Interviewer: The target is a prophage damage-inducible protein: MKVELTIDRTKKLPDGAVPALEKELLKRLNNQYENCSLIIRRAGSDGLSVFGGDKDDKKQIEKDPSGNLGKR

The starting binder is a nanobody: QVQLQESGGGLVQPGGSLRLSCAASGSTSGIVQDGWYRQAPGKQRELVAAIIGDDNTGYADSVKGRFTISRDNAKNTVYLQMNSLKPEDTAVYYCTAWDIFTLRDYWGQGTQVTVSS

Backbone model:
């Protein structure tokens, strides 16, 4: 399963934000799913996309994303 | 929906200290970054401090070494400890939370900090 997070280029982030988000989000994803990869990039808008995995995992993430990544 | 409530602002003399608190309620499980912004009259809001995950913190150069951001996950509360305050720190301080599931930044209503002799 592959997850892509895009972050608006205009969003101000502290130094080291992208690696820190990667670490935190992979931790949360790996608690719920096997063989997850994550790509974070700056783009023209914020976005969260899920690719691969089985249909049940993908539907659950898209249907209720707050329940799939766990708690902070 | 996430609700953020700041507290701890007020009037303080130069050199003094304040601790701001930001209590979060609602659906907080998607929040991945917490922060503090400030806005002085006639100026744009500026990022003061941010925290990602458990231990990634960042600060504006103007406050580095004087301000410390921290978070208590059990209380869903973010703090800004402000030491060695200067008149130029006078502003309305807003806490923020960025939710990855909704892709929204949530903001508190702001708390006034005034540093004056």
């Amino acid at each position: 399963m592959k997850v892509e997070l895009t972050i608006d280029r205009t969003k101000k982030l502290p130094d080291g934000a992208v690696p820190a988000l990667e670490k935190e989000l992979l931790k949360r994803l790996n608690n719920q799913y096997e063989n997850c990869s994550l790509i974070i990039r700056r783009a023209g808008s914020d976005g969260l996309s899920v690719f691969g995995g089985d249909k049940d995992d993908k539907k659950q993430i898209e249907k209720d994303p707050s329940g799939n990544l766990g708690k902070r | 929906q996430v609700q953020l409530q700041e507290s701890g602002g007020g009037l303080v003399q130069p050199g003094g200290s304040l601790r701001l608190s930001c209590a979060a309620s609602g659906s907080t499980s998607g929040i991945v970054q917490d922060g503090w912004y400030r806005q002085a009259p006639g100026k744009q809001r500026e990022l003061v401090a941010a925290i990602i995950g458990d231990d990634n913190t960042g600060y504006a150069d103007s406050v580095k070494g004087r301000f410390t951001i921290s978070r208590d996950n059990a209380k869903n509360t973010v703090y800004l400890q402000m030491n060695s305050l200067k008149p130029e720190d006078t502003a309305v301080y807003y806490c923020t939370a960025w939710d990855i599931f909704t892709l929204r930044d949530y903001w508190g209503q702001g708390t006034q900090v005034t540093v004056s002799s």

With each chain numbered sequentially, what does the site look like?

Designer: The target offers helical residues from Ala17 to Leu29, strand residues including Leu5, Ile7 and Leu48, and loops bearing Lys11, Pro14, Asp46 and Pro65. All structures and binding effects here are computed predictions, not measurements.

Interviewer: The first trial puts aspartate in place of Gly58, in the binder's CDR2. What happens?

Designer: Predicted binding is essentially unchanged, so the start remains the incumbent, our best design so far. Glycine only grazes the target's Pro14. Aspartate rests against it and hydrogen-bonds to the backbone of neighbouring Asp15, but their like charges may cancel the gain.

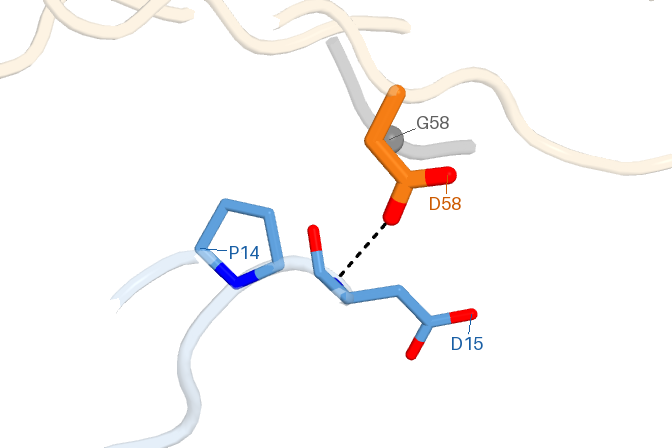
Aspartate in place of Gly58 by target Pro14 and Asp15, with the old side chain gray, the new orange and target residues blue. Here and below, any dashes link polar atoms that lie close in one sampled model; only those that persist from model to model count as bonds in the text.

Interviewer: What about arginine in place of Asp34 in CDR1, with leucine in place of Asp55 in CDR2?

Designer: The pair is predicted to weaken binding, and no reliable complex emerges. Asp34 forms a salt bridge with the target's Arg72, so reversing its charge could cause repulsion. Asp55 hardly reaches the target's Lys23, though its replacement may contribute.

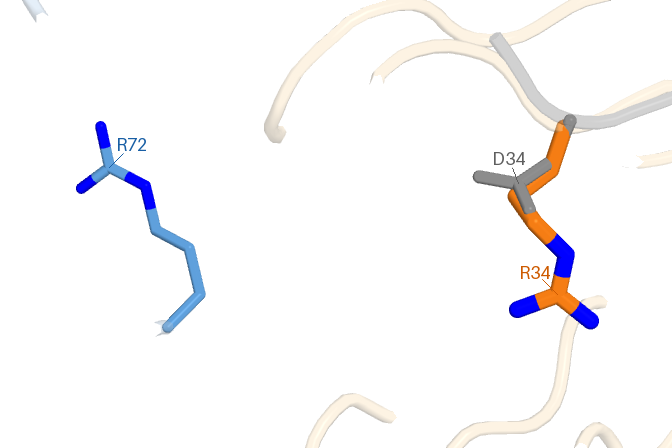
Arginine in place of Asp34, with target Arg72.

Interviewer: And glutamate in place of Asp34, with aspartate in place of Asn56 in CDR2?

Designer: Both together are predicted to be tolerated, without displacing the incumbent. Glutamate preserves the bridge to the target's Arg72. Position 56 stays against the target's Ala20, and both it and binder Asp55 now pair with target Lys23, apparently for little benefit.

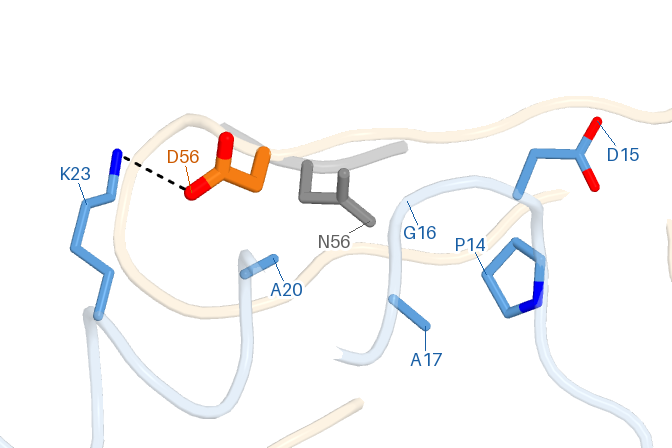
Aspartate in place of Asn56, near target Ala20 and Lys23.

Interviewer: In CDR3, how does tryptophan in place of Ile100 fare?

Designer: It is predicted to strengthen binding and becomes the incumbent. Isoleucine lies against the target's Leu5, whereas tryptophan reaches its Leu25 and Leu48. Binder Val32 also gains contact with target Glu24, Leu25 and Arg28, although binder Phe101 leaves target Leu69. The large ring probably fills the hydrophobic space between helix and strand better.

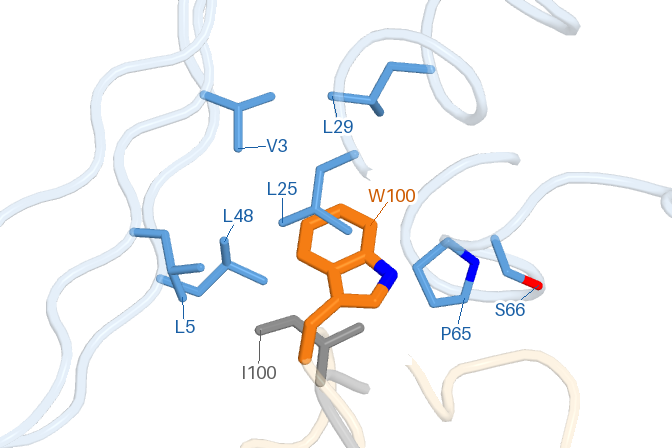
Tryptophan in place of Ile100, among target Leu5, Leu25 and Leu48.

Interviewer: Next is arginine in place of Gly53, in CDR2.

Designer: That scores far below the incumbent. Glycine sits just within reach of the target's Glu24, but arginine ends up near the target's positive Arg28, and binder Ile31 and Val32 lose contacts. Repulsion and added bulk plausibly unsettle CDR1.

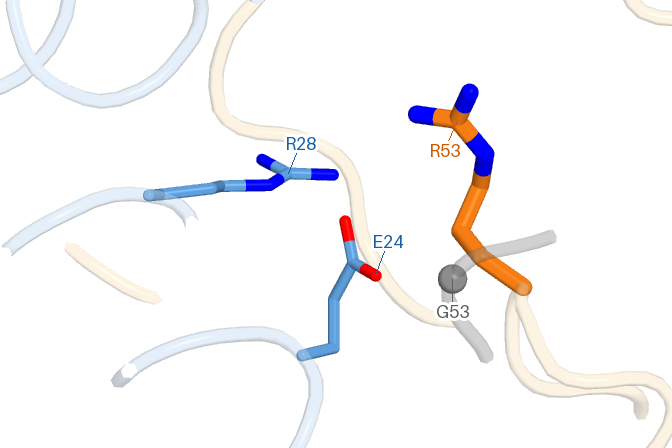
Arginine in place of Gly53, with target Glu24 and Arg28.

Interviewer: What of isoleucine in place of Gln33 in CDR1, with phenylalanine in place of Gly58?

Designer: This combination is predicted to be advantageous and is carried forward. Glutamine merely skims the target's Lys11 to Leu13, while isoleucine meets its Leu21. Phenylalanine covers target Pro14, Gly16, Ala17 and Ala20, as binder Ala50 and Ile52 lose Pro14. Both add nonpolar contact, so neither can take sole credit.

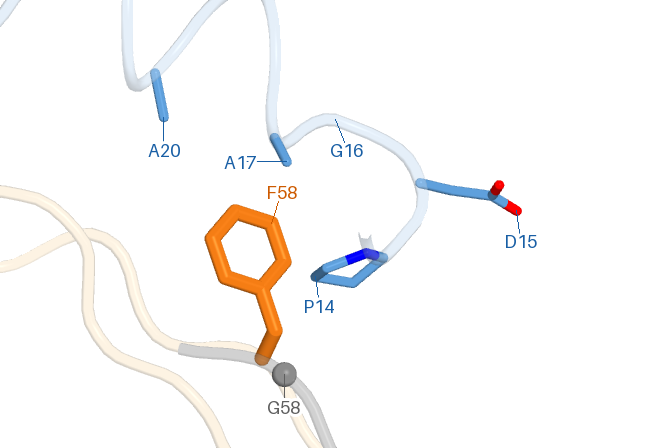
Phenylalanine in place of Gly58, by target Pro14, Gly16, Ala17 and Ala20.

Interviewer: Now take arginine in place of Ser29, leucine in place of Val32, proline in place of Ile33 and tyrosine in place of Leu103.

Designer: The set is predicted to be very damaging, and yields no dependable pose. The original CDR1 residues hold the target's helix around Leu21 and Arg28, and Leu103 in CDR3 lies on target Asp46 and Gly47. Proline might distort CDR1, or arginine repel Arg28, but the cause is unresolved.

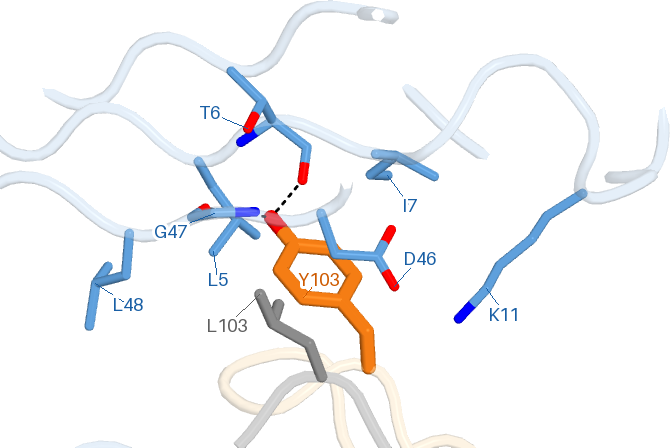
Tyrosine in place of Leu103, near target Asp46 and Gly47.

Interviewer: Suppose we have valine in place of Ile31, asparagine in place of Ile33, tyrosine in place of Asp54 and methionine in place of Leu103.

Designer: That design scores below the incumbent. Valine keeps the same contacts, and methionine reaches the target's Leu5 and Ile7. However, asparagine gives up target Leu21, and tyrosine forfeits a salt bridge to target Lys27. Those losses are the likelier causes.

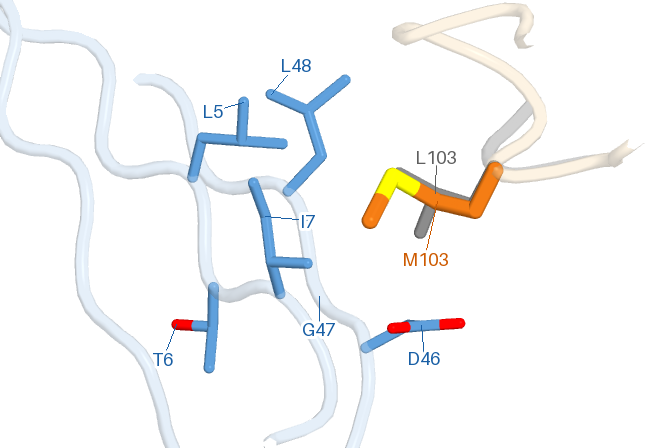
Methionine in place of Leu103, by target Leu5, Ile7 and Asp46.

Interviewer: How about tryptophan in place of both Ile33 and Phe58, isoleucine in place of Asn56, and phenylalanine in place of Trp100?

Designer: Binding is predicted to weaken sharply. Position 56 keeps the target's Ala20, but Trp33 only brushes its Leu21, Trp58 retains just its Pro14, and Phe100 loses its Leu48. Hydrophobic character alone seems insufficient without the matching shape.

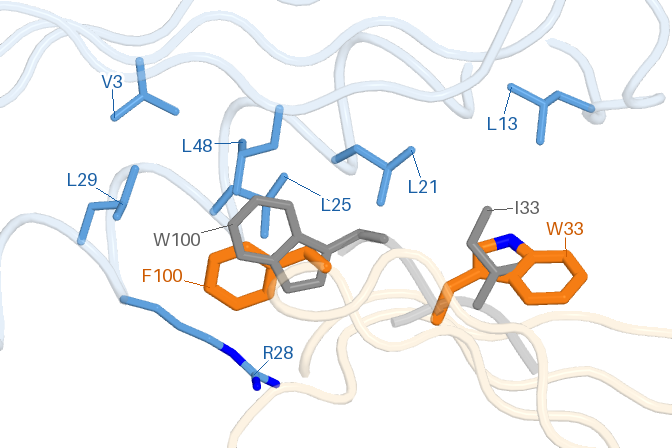
Phenylalanine in place of Trp100 and tryptophan in place of Ile33, near target Leu21, Leu25 and Leu48.

Interviewer: And isoleucine in place of Asn56 by itself?

Designer: It is predicted to be harmless, and the incumbent stays. Either side chain rests on the target's Ala20, which suggests the previous drop comes from the other mutations.

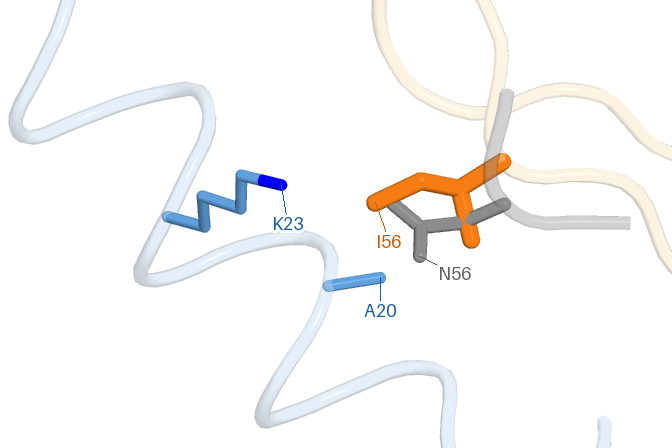
Isoleucine in place of Asn56, with target Ala20 and Lys23.

Interviewer: What does leucine in place of both Val32 and Phe58 do?

Designer: The result scores well below the incumbent. Valine spans the target's Leu21, Glu24, Leu25 and Arg28, yet leucine keeps only Leu21, and binder Ile31 loses its backbone hydrogen bond to Arg28. Leu58 holds only target Pro14. The longer side chain at 32 may push CDR1 off the helix, though this trial cannot separate the mutations.

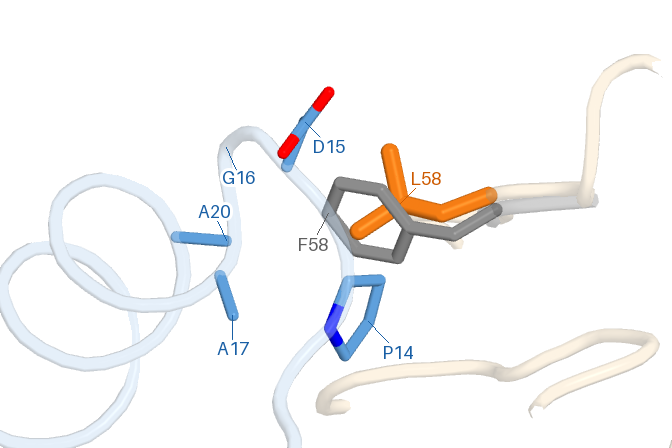
Leucine in place of Phe58, by target Pro14, Ala17 and Ala20.

Interviewer: Then valine in place of Asn56?

Designer: It scores about level with the incumbent and is not kept. Valine still touches the target's Ala20, although binder Phe58 no longer does. Position 56 appears undemanding.

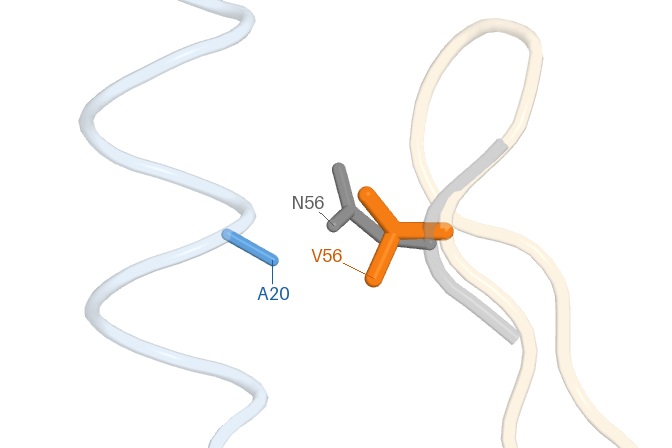
Valine in place of Asn56, beside target Ala20.

Interviewer: Consider tryptophan in place of Ile33, glutamine in place of Asp34, leucine in place of Ile52 and aspartate in place of Trp98.

Designer: Together they are predicted to be severely harmful, with no trustworthy complex. In the incumbent, Ile33, Ile52 and Trp98 converge on the target's Leu21, and Asp34 pairs with its Arg72. Swapping Trp98 for a small charged residue is a plausible culprit, as it also covers target Leu5, Ile7 and Lys11.

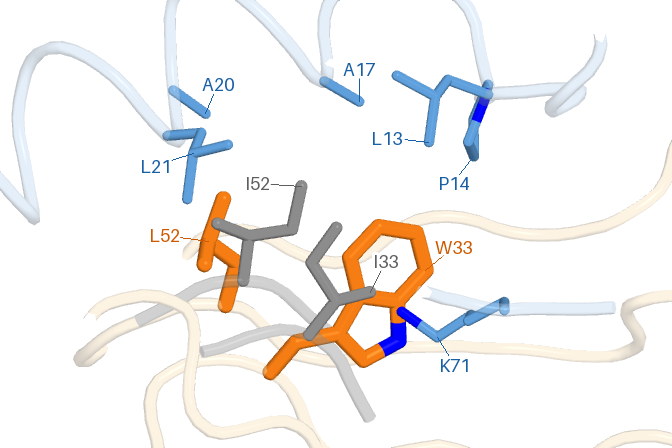
Leucine in place of Ile52 and tryptophan in place of Ile33, near target Ala17, Ala20 and Leu21.

Interviewer: What follows from alanine in place of Ile31, threonine in place of Val32, arginine in place of Trp100 and glycine in place of Asp105?

Designer: Predicted binding falls steeply, and the pose is too uncertain to interpret. The mutations alter CDR1 where it meets the helix, put charge where tryptophan meets the target's Leu25 and Leu48, and remove a salt bridge to target Lys11. Any could matter.

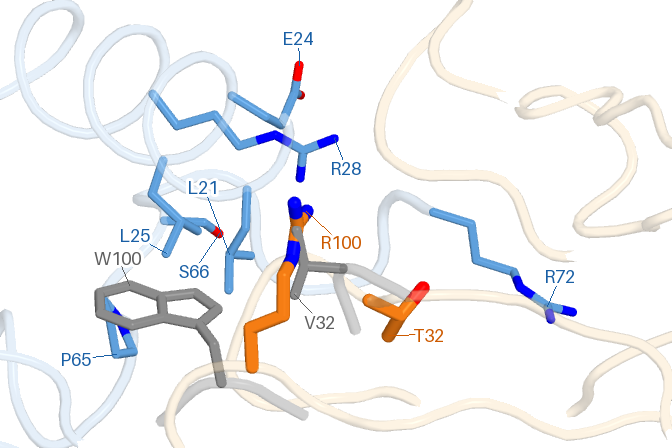
Arginine in place of Trp100 and threonine in place of Val32, near target Leu21, Leu25 and Arg28.

Interviewer: And arginine in place of Leu103?

Designer: That mutation is predicted to be tolerated but no better, so leucine stays. Arginine keeps the target's Asp46 and Gly47 and gains its Leu5, which binder Trp98 loses. The exchange may simply balance out.

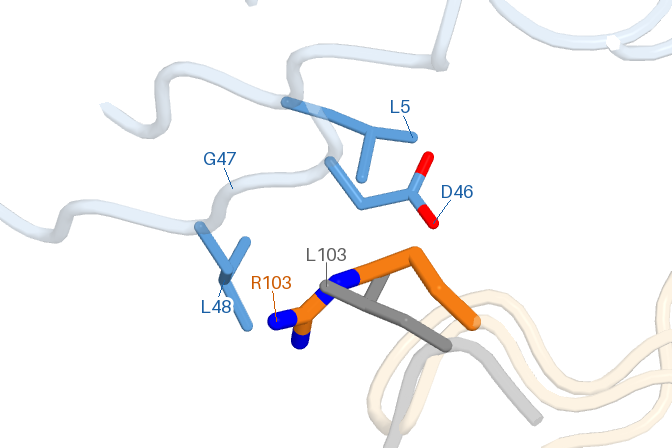
Arginine in place of Leu103, with target Leu5, Asp46 and Gly47.

Interviewer: Now there is phenylalanine in place of Ser29, glutamate in place of Asp34, glycine in place of Phe58 and leucine in place of Phe101.

Designer: This design scores above the incumbent and succeeds it. Phe29 keeps serine's contacts with the target's Arg28 and Ser66, while Leu101 holds target Pro65 and trades Leu48 for Leu69. The pose shifts, bringing binder Ile33 to target Leu13 and binder Ala50 back to Pro14. Yet Glu34 has no stable partner and Gly58 sheds the ring's contacts, so the contacts do not clearly explain the gain.

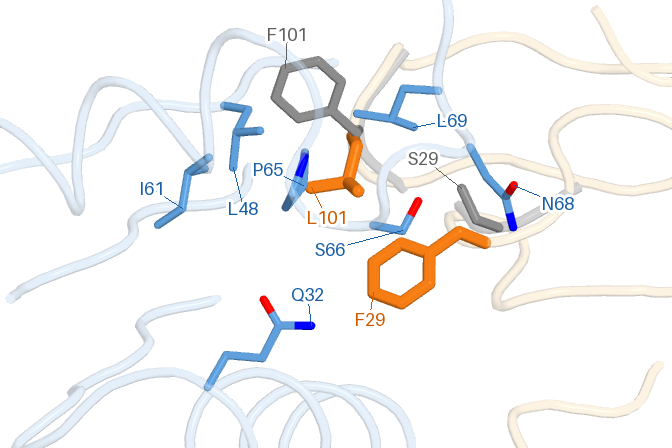
Phenylalanine in place of Ser29 and leucine in place of Phe101, near target Pro65, Ser66 and Leu69.

Interviewer: What about glutamine in place of Val32, leucine in place of Ile52, valine in place of Leu101 and serine in place of Leu103?

Designer: They are predicted to weaken binding greatly, leaving no credible pose. Val32 and Ile52 normally flank the target's Leu21, and the CDR3 leucines cover its loops at Pro65 and Asp46. Lost nonpolar fit is a reasonable guess.

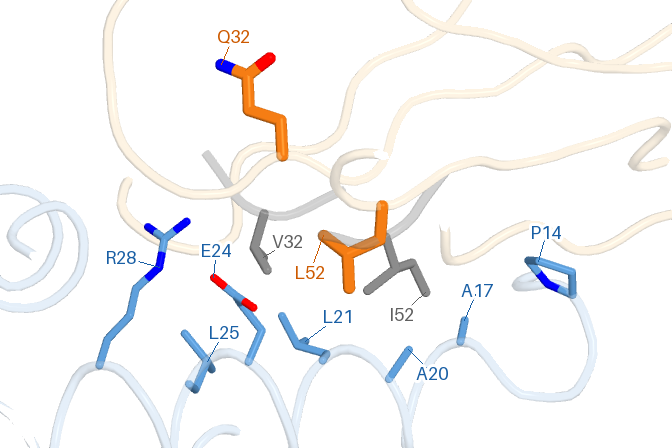
Leucine in place of Ile52 and glutamine in place of Val32, along target Ala20, Leu21 and Leu25.

Interviewer: Which design is best overall?

Designer: The one carrying Phe29, Ile33, Glu34, Trp100 and Leu101. It scores far above the start, with a confidently predicted interface: QVQLQESGGGLVQPGGSLRLSCAASGSTFGIVIEGWYRQAPGKQRELVAAIIGDDNTGYADSVKGRFTISRDNAKNTVYLQMNSLKPEDTAVYYCTAWDWLTLRDYWGQGTQVTVSS

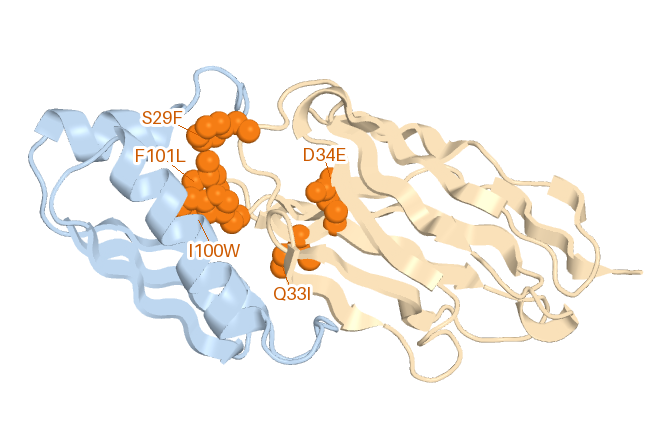
The final complex, with the target pale blue, the binder pale orange and side chains differing from the start as orange spheres.

Interviewer: So what does this target want from a binder?

Designer: The predictions favor closely fitted hydrophobic side chains. Tryptophan at 100, against the target's Leu5, Leu25, Leu29 and Leu48, is the clearest gain, with binder Trp98 covering target Leu5 and Ile7. Branched Val32, Ile33 and Ile52 surround the target's Leu21, while binder Leu101 meets its Pro65 and Leu69. Backbone hydrogen bonds from binder positions 29 and 31 to target Arg28, and the salt bridge from binder Asp105 to target Lys11, complete the interface.

Binder position 56 accepts varied side chains, 103 takes leucine or arginine, and neither a ring at 58 nor a salt bridge at 34 appears essential. The predictions argue against arginine at 53 and, less certainly because those mutations come in groups, against replacing Val32, putting polar or bulky residues at 33, or exchanging either CDR3 tryptophan for a charged residue.